The target is the DUF5071 domain-containing protein from Butyrivibrio fibrisolvens.

Target sequence: MSTKTNQNSNKNSAAGLLALVPKNKFDDRNLDKINVLSDSEMQVIMKDLLEWTKDINWPIALPIINILSKRENIVIPYLKEVFKSQDWEWETWILKYLVSGFTNESINKIKKELKEIVYMDIVDDDFVELQALIRELYIK

Starting binder, a nanobody, with both chains numbered sequentially as shown: QVQLVESGGGLVRTGGSLRLSCAASGSGSSFLAMKWYRQAPGLQREWIATIIHPDLVTYASSVEGRFTGSRENEETVYLYLNNLEPEDTAVYYCEVRILRGFRSYWGQGTQVTVSS

Backbone model:
């Protein structure tokens, strides 16, 4: 007679949750399972999920963004890291396709990180586009 | 100045369908998220759907499966209301967020009345 106690307060272990992360840009096999994770379970893989939004043209990118759009309260802390990444295309995609749908309260929580981009002096075409986009946020 | 016009409301029988439209205009700035809300008499305004992109549509659980949102272009979204019930009776509002300031603008609403 075997008595095993599973102490994972989530339905899955950390290894099991990481196994849900897409393995390539076409891998949509686990999206339904990811969509129903608890907030605490999703946060275990949040950084890995966000990596799949770096190129909006990847087939998996918009589906992941759609899942995250339903969880703005838990995604905000991770977006602060995105807006510090200096991956200007990624930041642009996140701003346009994810953040634009957030409440003003949630957007206010990342305004510091966005303002820092406005005042940076970087010579890069993708950065200039991002900076122009963010400056529009502050034009009355 | 930004203007939003909702249309397509009306009187319909239980089980019927309607298509609501929302058209935004009057800004040189990009129109980003467009959202649908409704407000029944005596109740608070209820979020229904958010439409950021033709492939990025989210719904309130109360309407998922019955209502479908779509986006024709940056300025125009639709809300298809199917299998309507008397409880769906409300004024339906559209909200648009523009890039400039992430400012939001609202339309005047369109009345939907579902009779038994």
């Amino acid at each position: 007679m075997s008595t095993k106690t599973n102490q994972n307060s989530n339905k899955n272990s950390a290894a099991g949750l990481l196994a849900l992360v897409p393995k390539n840009k076409f891998d949509d096999r686990n999206l339904d399972k990811i969509n129903v994770l608890s907030d605490s379970e999703m946060q275990v893989i949040m950084k890995d999920l966000l990596e799949w939004t770096k190129d909006i043209n990847w087939p998996i990118a918009l589906p992941i963004i759609n899942i995250l759009s339903k969880r703005e309260n838990i995604v905000i802390p991770y977006l602060k890291e995105v807006f510090k990444s200096q991956d200007w295309e990624w930041e642009t995609w996140i701003l346009k396709y994810l953040v634009s749908g957030f409440t003003n309260e949630s957007i206010n929580k990342i305004k510091k990180e966005l303002k820092e981009i406005v005042y940076m002096d970087i010579v890069d075409d993708d950065f200039v586009e991002l900076q122009a986009l963010i400056r529009e946020l502050y034009i009355k | 100045q930004v203007q939003l016009v909702e249309s397509g409301g009306g009187l319909v029988r239980t089980g019927g369908s309607l298509r609501l439209s929302c058209a935004a205009s009057g800004s040189g700035s990009s129109f980003l998220a467009m959202k649908w809300y409704r407000q029944a008499p005596g109740l608070q305004r209820e979020w229904i759907a958010t439409i950021i992109h033709p492939d990025l549509v989210t719904y309130a659980s109360s309407v998922e499966g019955r209502f479908t949102g779509s986006r024709e272009n940056e300025e125009t979204v639709y809300l298809y209301l199917n299998n309507l019930e008397p409880e769906d009776t409300a004024v339906y509002y559209c909200e648009v967020r523009i890039l400039r300031g992430f400012r939001s603008y609202w339309g005047q609403g369109t009345q939907v009345t579902v009779s038994s």

All structures and binding effects described here come from computation; none has been measured.

### Candidate 1: D55E

D55E changes a CDR2 residue of the binder. In the starting design, Asp55 only grazes the target's Leu62. The mutation is predicted to be helpful: the candidate scores above the start and becomes the incumbent, so Glu55 is carried forward. Glu55 now rests against Leu62. Glutamate keeps the negative charge but is one carbon longer, which probably explains the fuller contact.

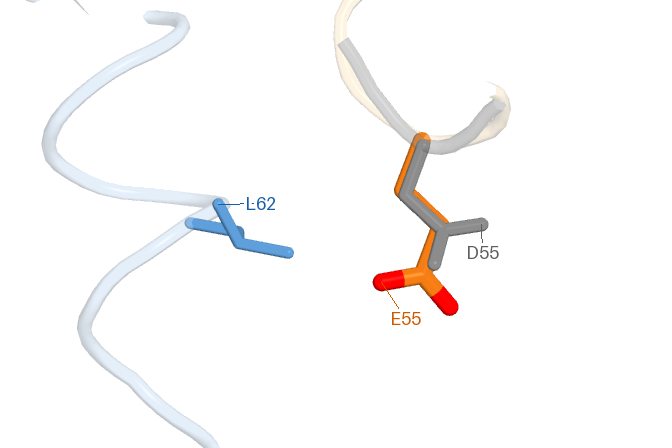
Close-up of D55E, with the old side chain in gray, the new one in orange and target residue Leu62 in blue. In every panel, a dashed line is a polar contact in that particular model; the discussion ignores those that don't recur across predictions.

### Candidate 2: A33N

A33N falls in CDR1, where the binder's Ala33 lies lightly against the target's Ser100 and Gly101. This candidate scores far below the incumbent, which stays in place. The model does not settle on a trustworthy pose, so no new contacts can be read. Asparagine is larger and more polar than alanine, and may be hard to accommodate in this version of the binder.

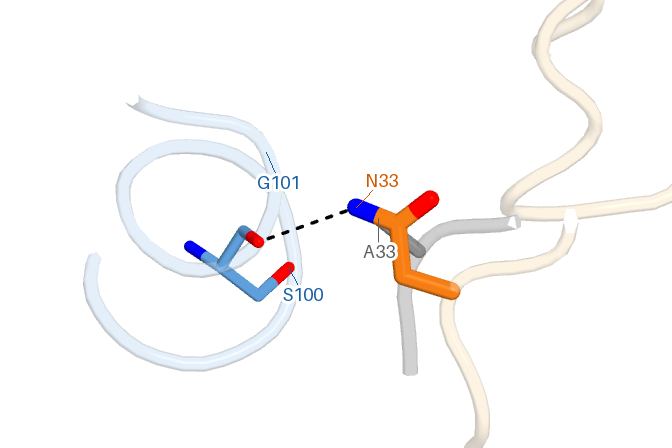
Close-up of A33N beside target residues Ser100 and Gly101.

### Candidate 3: R97Q

Arg97, in the binder's CDR3, is well connected: its side chain hydrogen-bonds to the backbone of the target's Ser100 and Phe102 and to Asn104, and also lies against Ser100. R97Q replaces it with a shorter, uncharged side chain. On its own, this mutation is predicted to be severely harmful, and the incumbent is kept. With no reliable pose, the lost contacts cannot be listed, but glutamine probably cannot reproduce arginine's whole set of hydrogen bonds.

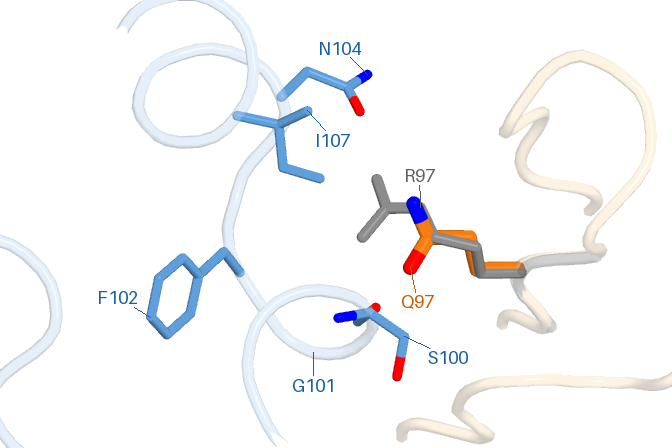
Close-up of R97Q, laid onto the earlier design's pose, with target residues Ser100, Gly101, Phe102, Asn104 and Ile107.

### Candidate 4: H53I

In CDR2, the binder's His53 sits against the target's Tyr97. H53I swaps an aromatic, polar side chain for an aliphatic one. The candidate scores below the incumbent, which remains. Ile53 keeps Tyr97 and adds Leu62, but Glu55 and Leu56 both lose Leu62, and Arg97 loses its packing against Ser100. The likely reason is that one new nonpolar contact does not repay those losses.

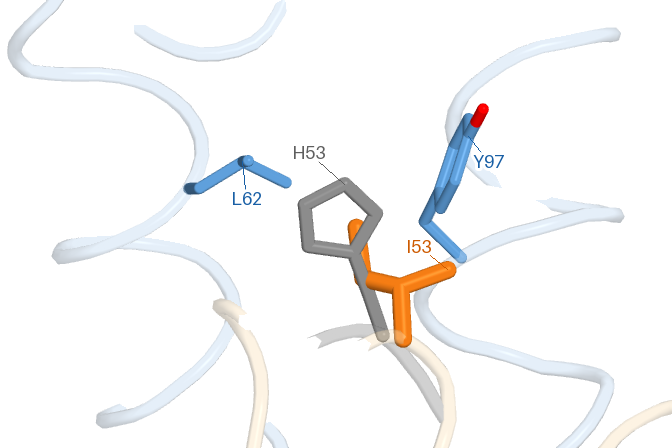
Close-up of H53I with target residues Leu62 and Tyr97.

### Candidate 5: L56S, R97Y, R100K, F102V

Four binder residues change together. Leu56 covers the target's Leu62, Ile65, Asn66 and Tyr97; Arg97 makes the hydrogen bonds described above; Arg100 touches Ile139; and Phe102 fills a patch formed by Leu95, Val99, Ser100, Ile107 and Leu137. The set scores far below the incumbent, which is unchanged. No dependable pose emerges. Serine and valine offer less nonpolar surface than leucine and phenylalanine, a plausible contributor, though the four effects cannot be separated.

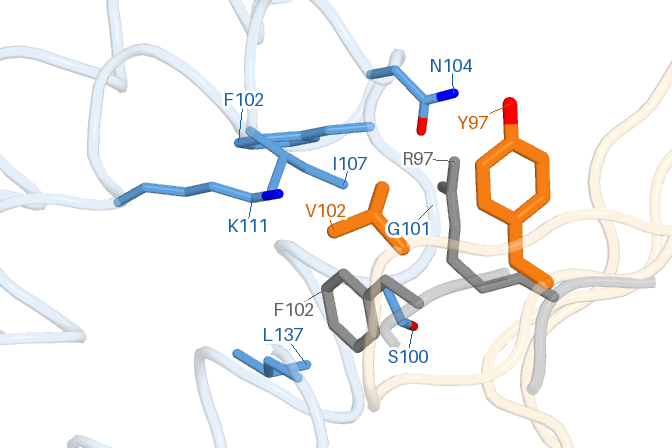
Close-up of R97Y and F102V, laid onto the earlier design's pose, with target residues Ser100, Gly101, Phe102, Asn104, Ile107, Lys111 and Leu137.

### Candidate 6: S29N, L32F, L56V, R103M

Before the change, the binder's Ser29 skims the target's Glu136, Leu32 touches Ser100, Leu56 covers its four-residue patch, and Arg103's side chain hydrogen-bonds to the backbone of Ile139 and Lys140. Together these mutations are predicted to be strongly harmful, and the incumbent stays. Phe32 adds Lys96, and Ile52 gains Gly101, but Val56 keeps only Ile65, while Asn29 and Met103 hold nothing steadily. Lys35, Arg97 and Phe102 each lose a packing contact too. Valine's smaller side chain may account for the poorer cover at position 56.

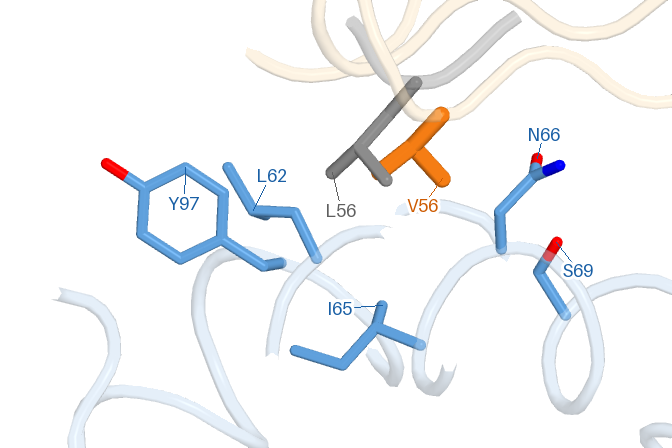
Close-up of L56V with target residues Leu62, Ile65, Asn66, Ser69 and Tyr97.

### Candidate 7: A33N, H53I, V57I

A33N and H53I return, joined by V57I in CDR2, where the binder's Val57 lightly meets the target's Asn66. Ala33 lies near Ser100 and Gly101, and His53 against Tyr97. The trio falls far short of the incumbent, which holds. The pose is too uncertain to interpret, and the contacts do not show why the combination fails.

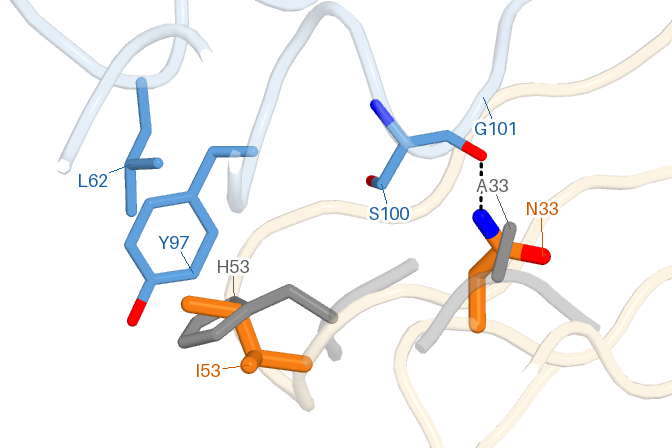
Close-up of H53I and A33N with target residues Leu62, Tyr97, Ser100 and Gly101.

### Candidate 8: L32Q, R100H, G101V

In the binder, Leu32 touches the target's Ser100, Arg100 touches Ile139, and Gly101 shares a backbone-to-backbone hydrogen bond with Glu136. All three change here. The result is predicted to be much worse than the incumbent, which is retained, and no pose can be trusted. Valine puts a side chain where glycine has none, which might disturb that close backbone pairing.

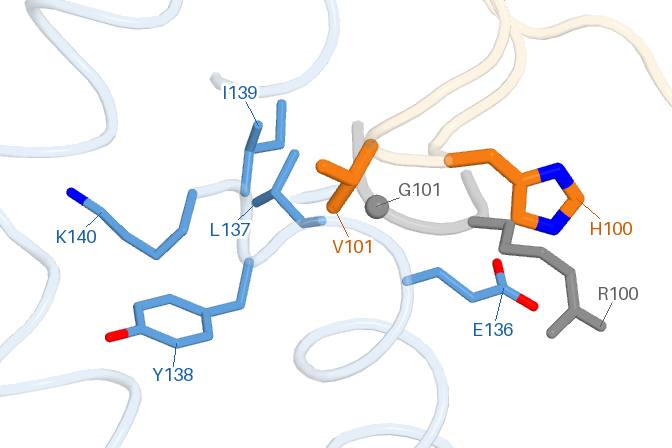
Close-up of G101V and R100H with target residues Glu136, Leu137, Tyr138, Ile139 and Lys140.

### Candidate 9: L56F, T58Y, R97Y, R100N

Here the binder's Leu56, with its broad nonpolar contact, becomes phenylalanine; Thr58, which rests on the target's Lys70, becomes tyrosine; and Arg97 and Arg100 become tyrosine and asparagine. The candidate scores far below the incumbent, so nothing is adopted. Its contacts cannot be resolved. Two positive charges disappear, and at position 97 tyrosine probably cannot match arginine's hydrogen bonding.

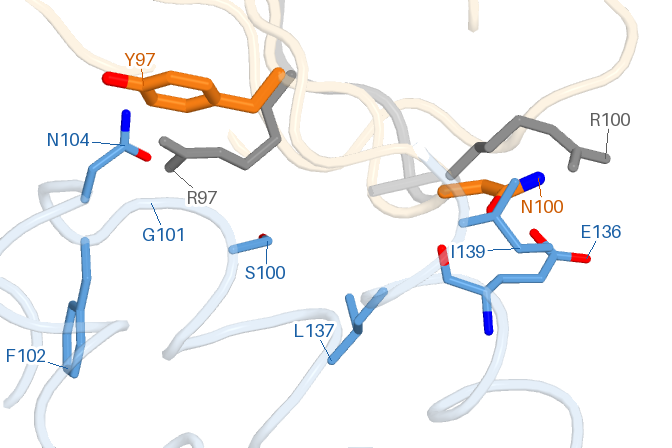
Close-up of R97Y and R100N, laid onto the earlier design's pose, with target residues Ser100, Gly101, Phe102, Asn104, Glu136, Leu137 and Ile139.

### Candidate 10: S29I, T58I, G101A

These mutations affect the binder's Ser29, which skims the target's Glu136; Thr58, which rests on Lys70; and Gly101, which pairs backbone to backbone with Glu136. Combined, they are predicted to be very harmful, leaving the incumbent in place. No firm pose is available. Isoleucine makes position 58 wholly nonpolar beside a charged lysine, a possible but unisolated cause.

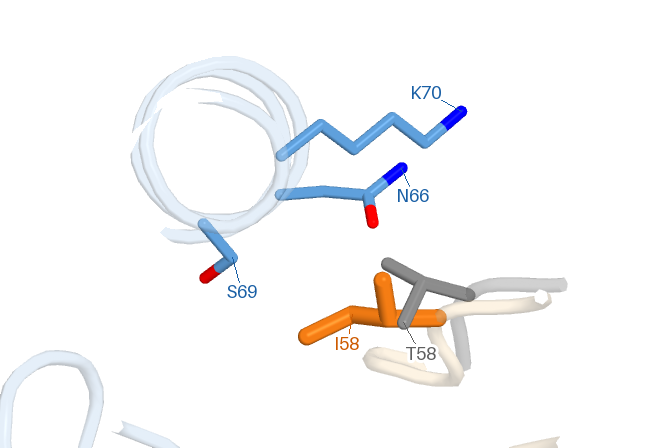
Close-up of T58I with target residues Asn66, Ser69 and Lys70.

### Candidate 11: A33W, K35N, L56H, R97D

Lys35 of the binder contacts the target's Gly101 and hydrogen-bonds to its backbone through the side chain. It changes along with Ala33, Leu56 and Arg97, whose contacts are as before. The candidate lands far below the incumbent, which survives, and the model gives no usable pose. R97D reverses the charge at a position already sensitive to R97Q, so it is a likely contributor.

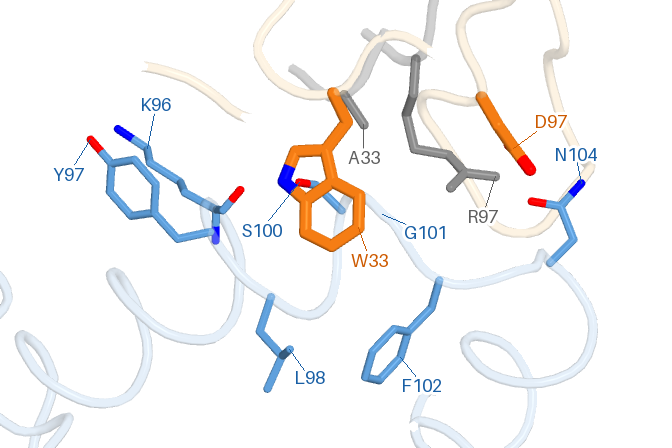
Close-up of R97D and A33W, laid onto the earlier design's pose, with target residues Lys96, Tyr97, Leu98, Ser100, Gly101, Phe102 and Asn104.

### Candidate 12: S29T, R97Q, G101S, F102M

R97Q reappears with three companions: S29T near the target's Glu136, G101S at the backbone pairing with Glu136, and F102M in the nonpolar patch around Leu95 and Leu137. The group is predicted to be strongly harmful, and the incumbent continues. Contacts remain undefined. Since R97Q alone scores far below, it may explain much of this result; the other three cannot be judged separately.

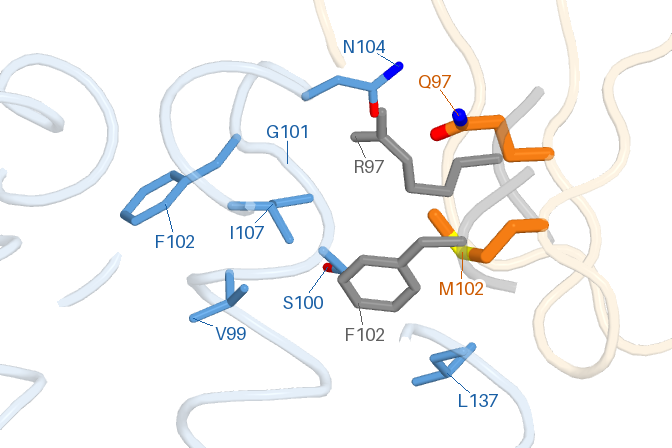
Close-up of F102M and R97Q with target residues Val99, Ser100, Gly101, Phe102, Asn104, Ile107 and Leu137.

### Candidate 13: S29R, I52F, E55Y

The binder's Ile52 sits on the target's Tyr97, Glu55 on Leu62, and Ser29 close to Glu136. S29R, I52F and E55Y replace all three with larger side chains. The score drops far below the incumbent's, and the earlier design is kept. The pose is unreliable. Added bulk at several positions at once may be difficult to fit.

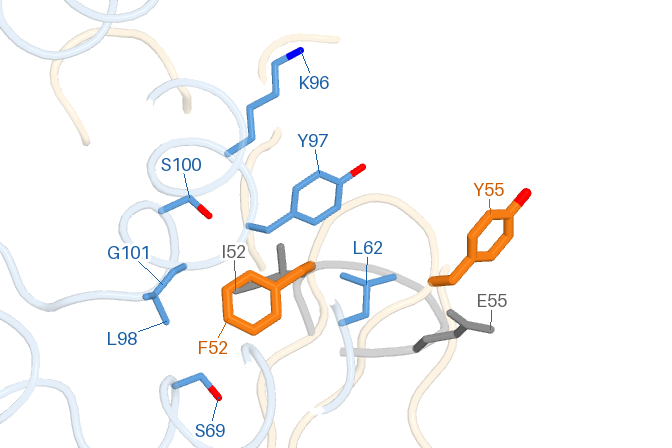
Close-up of I52F and E55Y with target residues Leu62, Ser69, Lys96, Tyr97, Leu98, Ser100 and Gly101.

### Candidate 14: L32I, A33Y, T58I

The binder's Leu32 touches the target's Ser100, Ala33 lies near Ser100 and Gly101, and Thr58 rests on Lys70. With L32I, A33Y and T58I together, the candidate is predicted to be far worse, and the incumbent persists. No contacts can be assigned. Tyrosine is much larger than alanine, so crowding at position 33 is one possible reason.

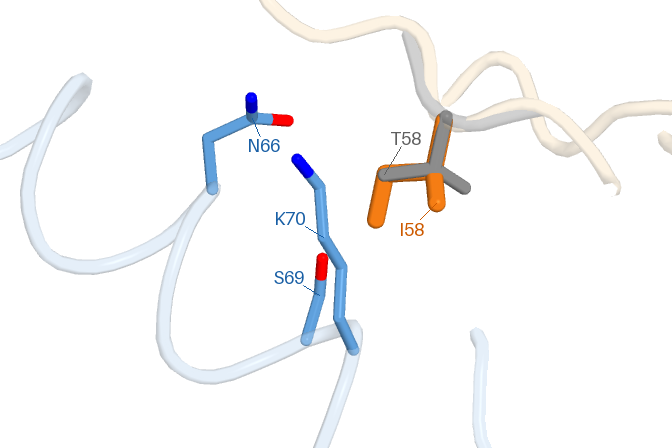
Close-up of T58I, laid onto the earlier design's pose, with target residues Asn66, Ser69 and Lys70.

### Candidate 15: L32V, V57I, L99G, G101T

Leu99 of the binder sits against the target's Leu133 and Glu136. L99G removes that side chain, while L32V, V57I and G101T alter the contacts near Ser100, Asn66 and Glu136. The combination scores far below the incumbent, which is untouched. The model offers no settled pose, but losing leucine's nonpolar surface probably hurts.

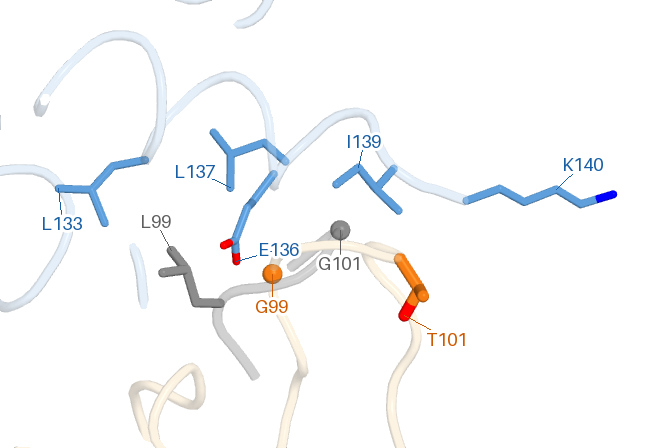
Close-up of G101T and L99G, laid onto the earlier design's pose, with target residues Leu133, Glu136, Leu137, Ile139 and Lys140.

### Candidate 16: M34F, V57I, R103A, S104T

In the binder, Met34 and Ser104 have no steady target contact, Val57 skims the target's Asn66, and Arg103's side chain hydrogen-bonds to the backbone of Ile139 and Lys140. This set is predicted to be helpful, scoring above the incumbent and replacing it; all four mutations carry forward. Yet Ala103 loses its hydrogen bonds, Phe34 still touches nothing steadily, Ile57 still only skims Asn66, and Thr104 just reaches Asn104. These contacts do not explain the gain.

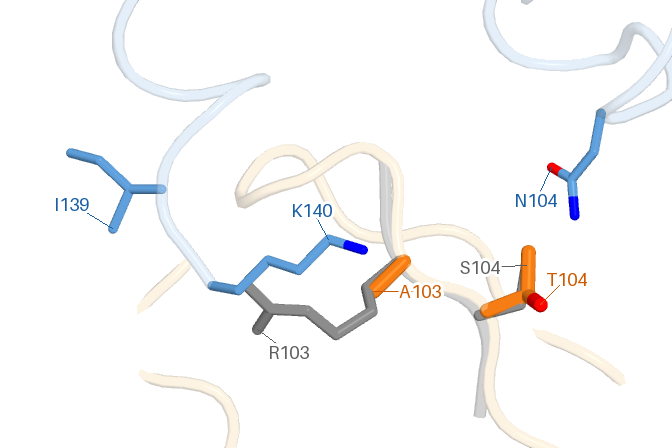
Close-up of R103A and S104T with target residues Asn104, Ile139 and Lys140.

### Candidate 17: A33N

A33N is tried alone on the new incumbent, where the binder's Ala33 rests against the target's Ser100. It scores below the incumbent, which stays. This time there is a readable pose: Asn33's side chain hydrogen-bonds to the backbone of Ser100. However, Glu55 loses Leu62 and Arg97 loses its packing on Ser100, so the new polar contact may not cover its cost.

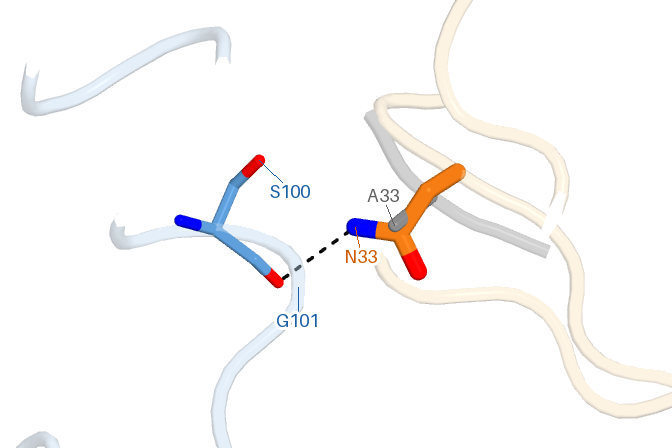
Close-up of A33N with target residues Ser100 and Gly101.

### Candidate 18: F31I, A33N, H53I

A33N and H53I are combined with F31I. The binder's Phe31 has no steady target contact, Ala33 rests on the target's Ser100, and His53 on Tyr97. The trio is predicted to be helpful: it scores above the incumbent and takes its place, with all three mutations kept. Asn33 hydrogen-bonds to the backbone of Ser100, and Ile53 holds Tyr97. Elsewhere, Ile57's backbone gains a hydrogen bond to Asn66, and Thr58 gains hydrogen bonds to Asn66 and Ser69. Leu32 loses Ser100, while Glu55 and Leu56 lose Leu62. The added hydrogen bonds may outweigh these losses, but the role of F31I is not isolated.

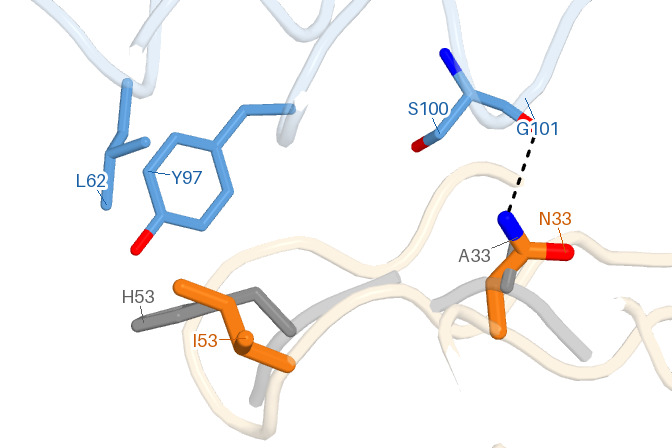
Close-up of H53I and A33N with target residues Leu62, Tyr97, Ser100 and Gly101.

### The best design

Candidate 18 is the overall best, predicted to be far better than the start. It carries F31I, A33N, M34F, H53I, D55E, V57I, R103A and S104T.

Final binder: QVQLVESGGGLVRTGGSLRLSCAASGSGSSILNFKWYRQAPGLQREWIATIIIPELITYASSVEGRFTGSRENEETVYLYLNNLEPEDTAVYYCEVRILRGFATYWGQGTQVTVSS

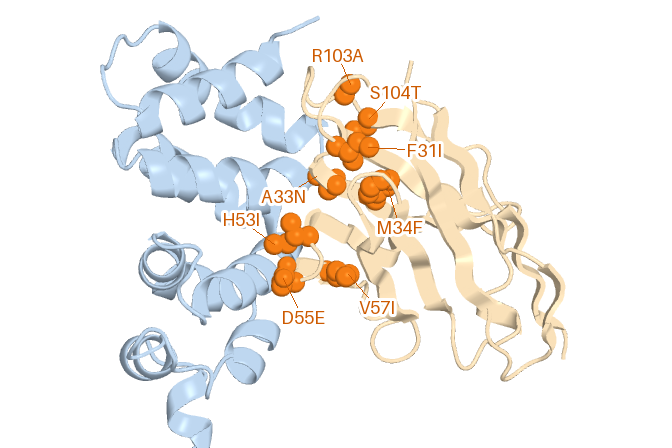
The whole final complex, with the target in pale blue, the binder in pale orange and the side chains that differ from the start as orange spheres.

### What this target wants from a binder

The predictions most clearly favor arginine at position 97, hydrogen-bonding to the target's Ser100, Phe102 and Asn104. Glutamine alone is far worse, and tyrosine and aspartate appear only in failing sets.

Around it, the final model favors nonpolar side chains: Phe102 against Leu95 and Leu137, Leu99 against Leu133, and Leu56 against Ile65 and Tyr97. Ile52 and Ile53 also meet Tyr97. Gly101 pairs with Glu136, Arg100 touches Ile139, and Lys35 hydrogen-bonds to the target's Gly101. Replacements at 35, 52, 56, 99, 100, 101 and 102 all score far below, but always in company, so keeping the original residues is a cautious choice rather than a proven need.

Thr58 suits the polar spot near Asn66 and Ser69; isoleucine and tyrosine there appear only in failing combinations. At 55, glutamate is favored over aspartate, though its contact with Leu62 is absent from the final model.

Positions 33 and 53 depend on their surroundings. A33N and H53I each score lower alone, yet both belong to the best design, so they merit testing in combination. Arg103 seems dispensable, at least alongside the other mutations of candidate 16. Above all, the predictions warn against disturbing Arg97, and against changing several contact residues at once.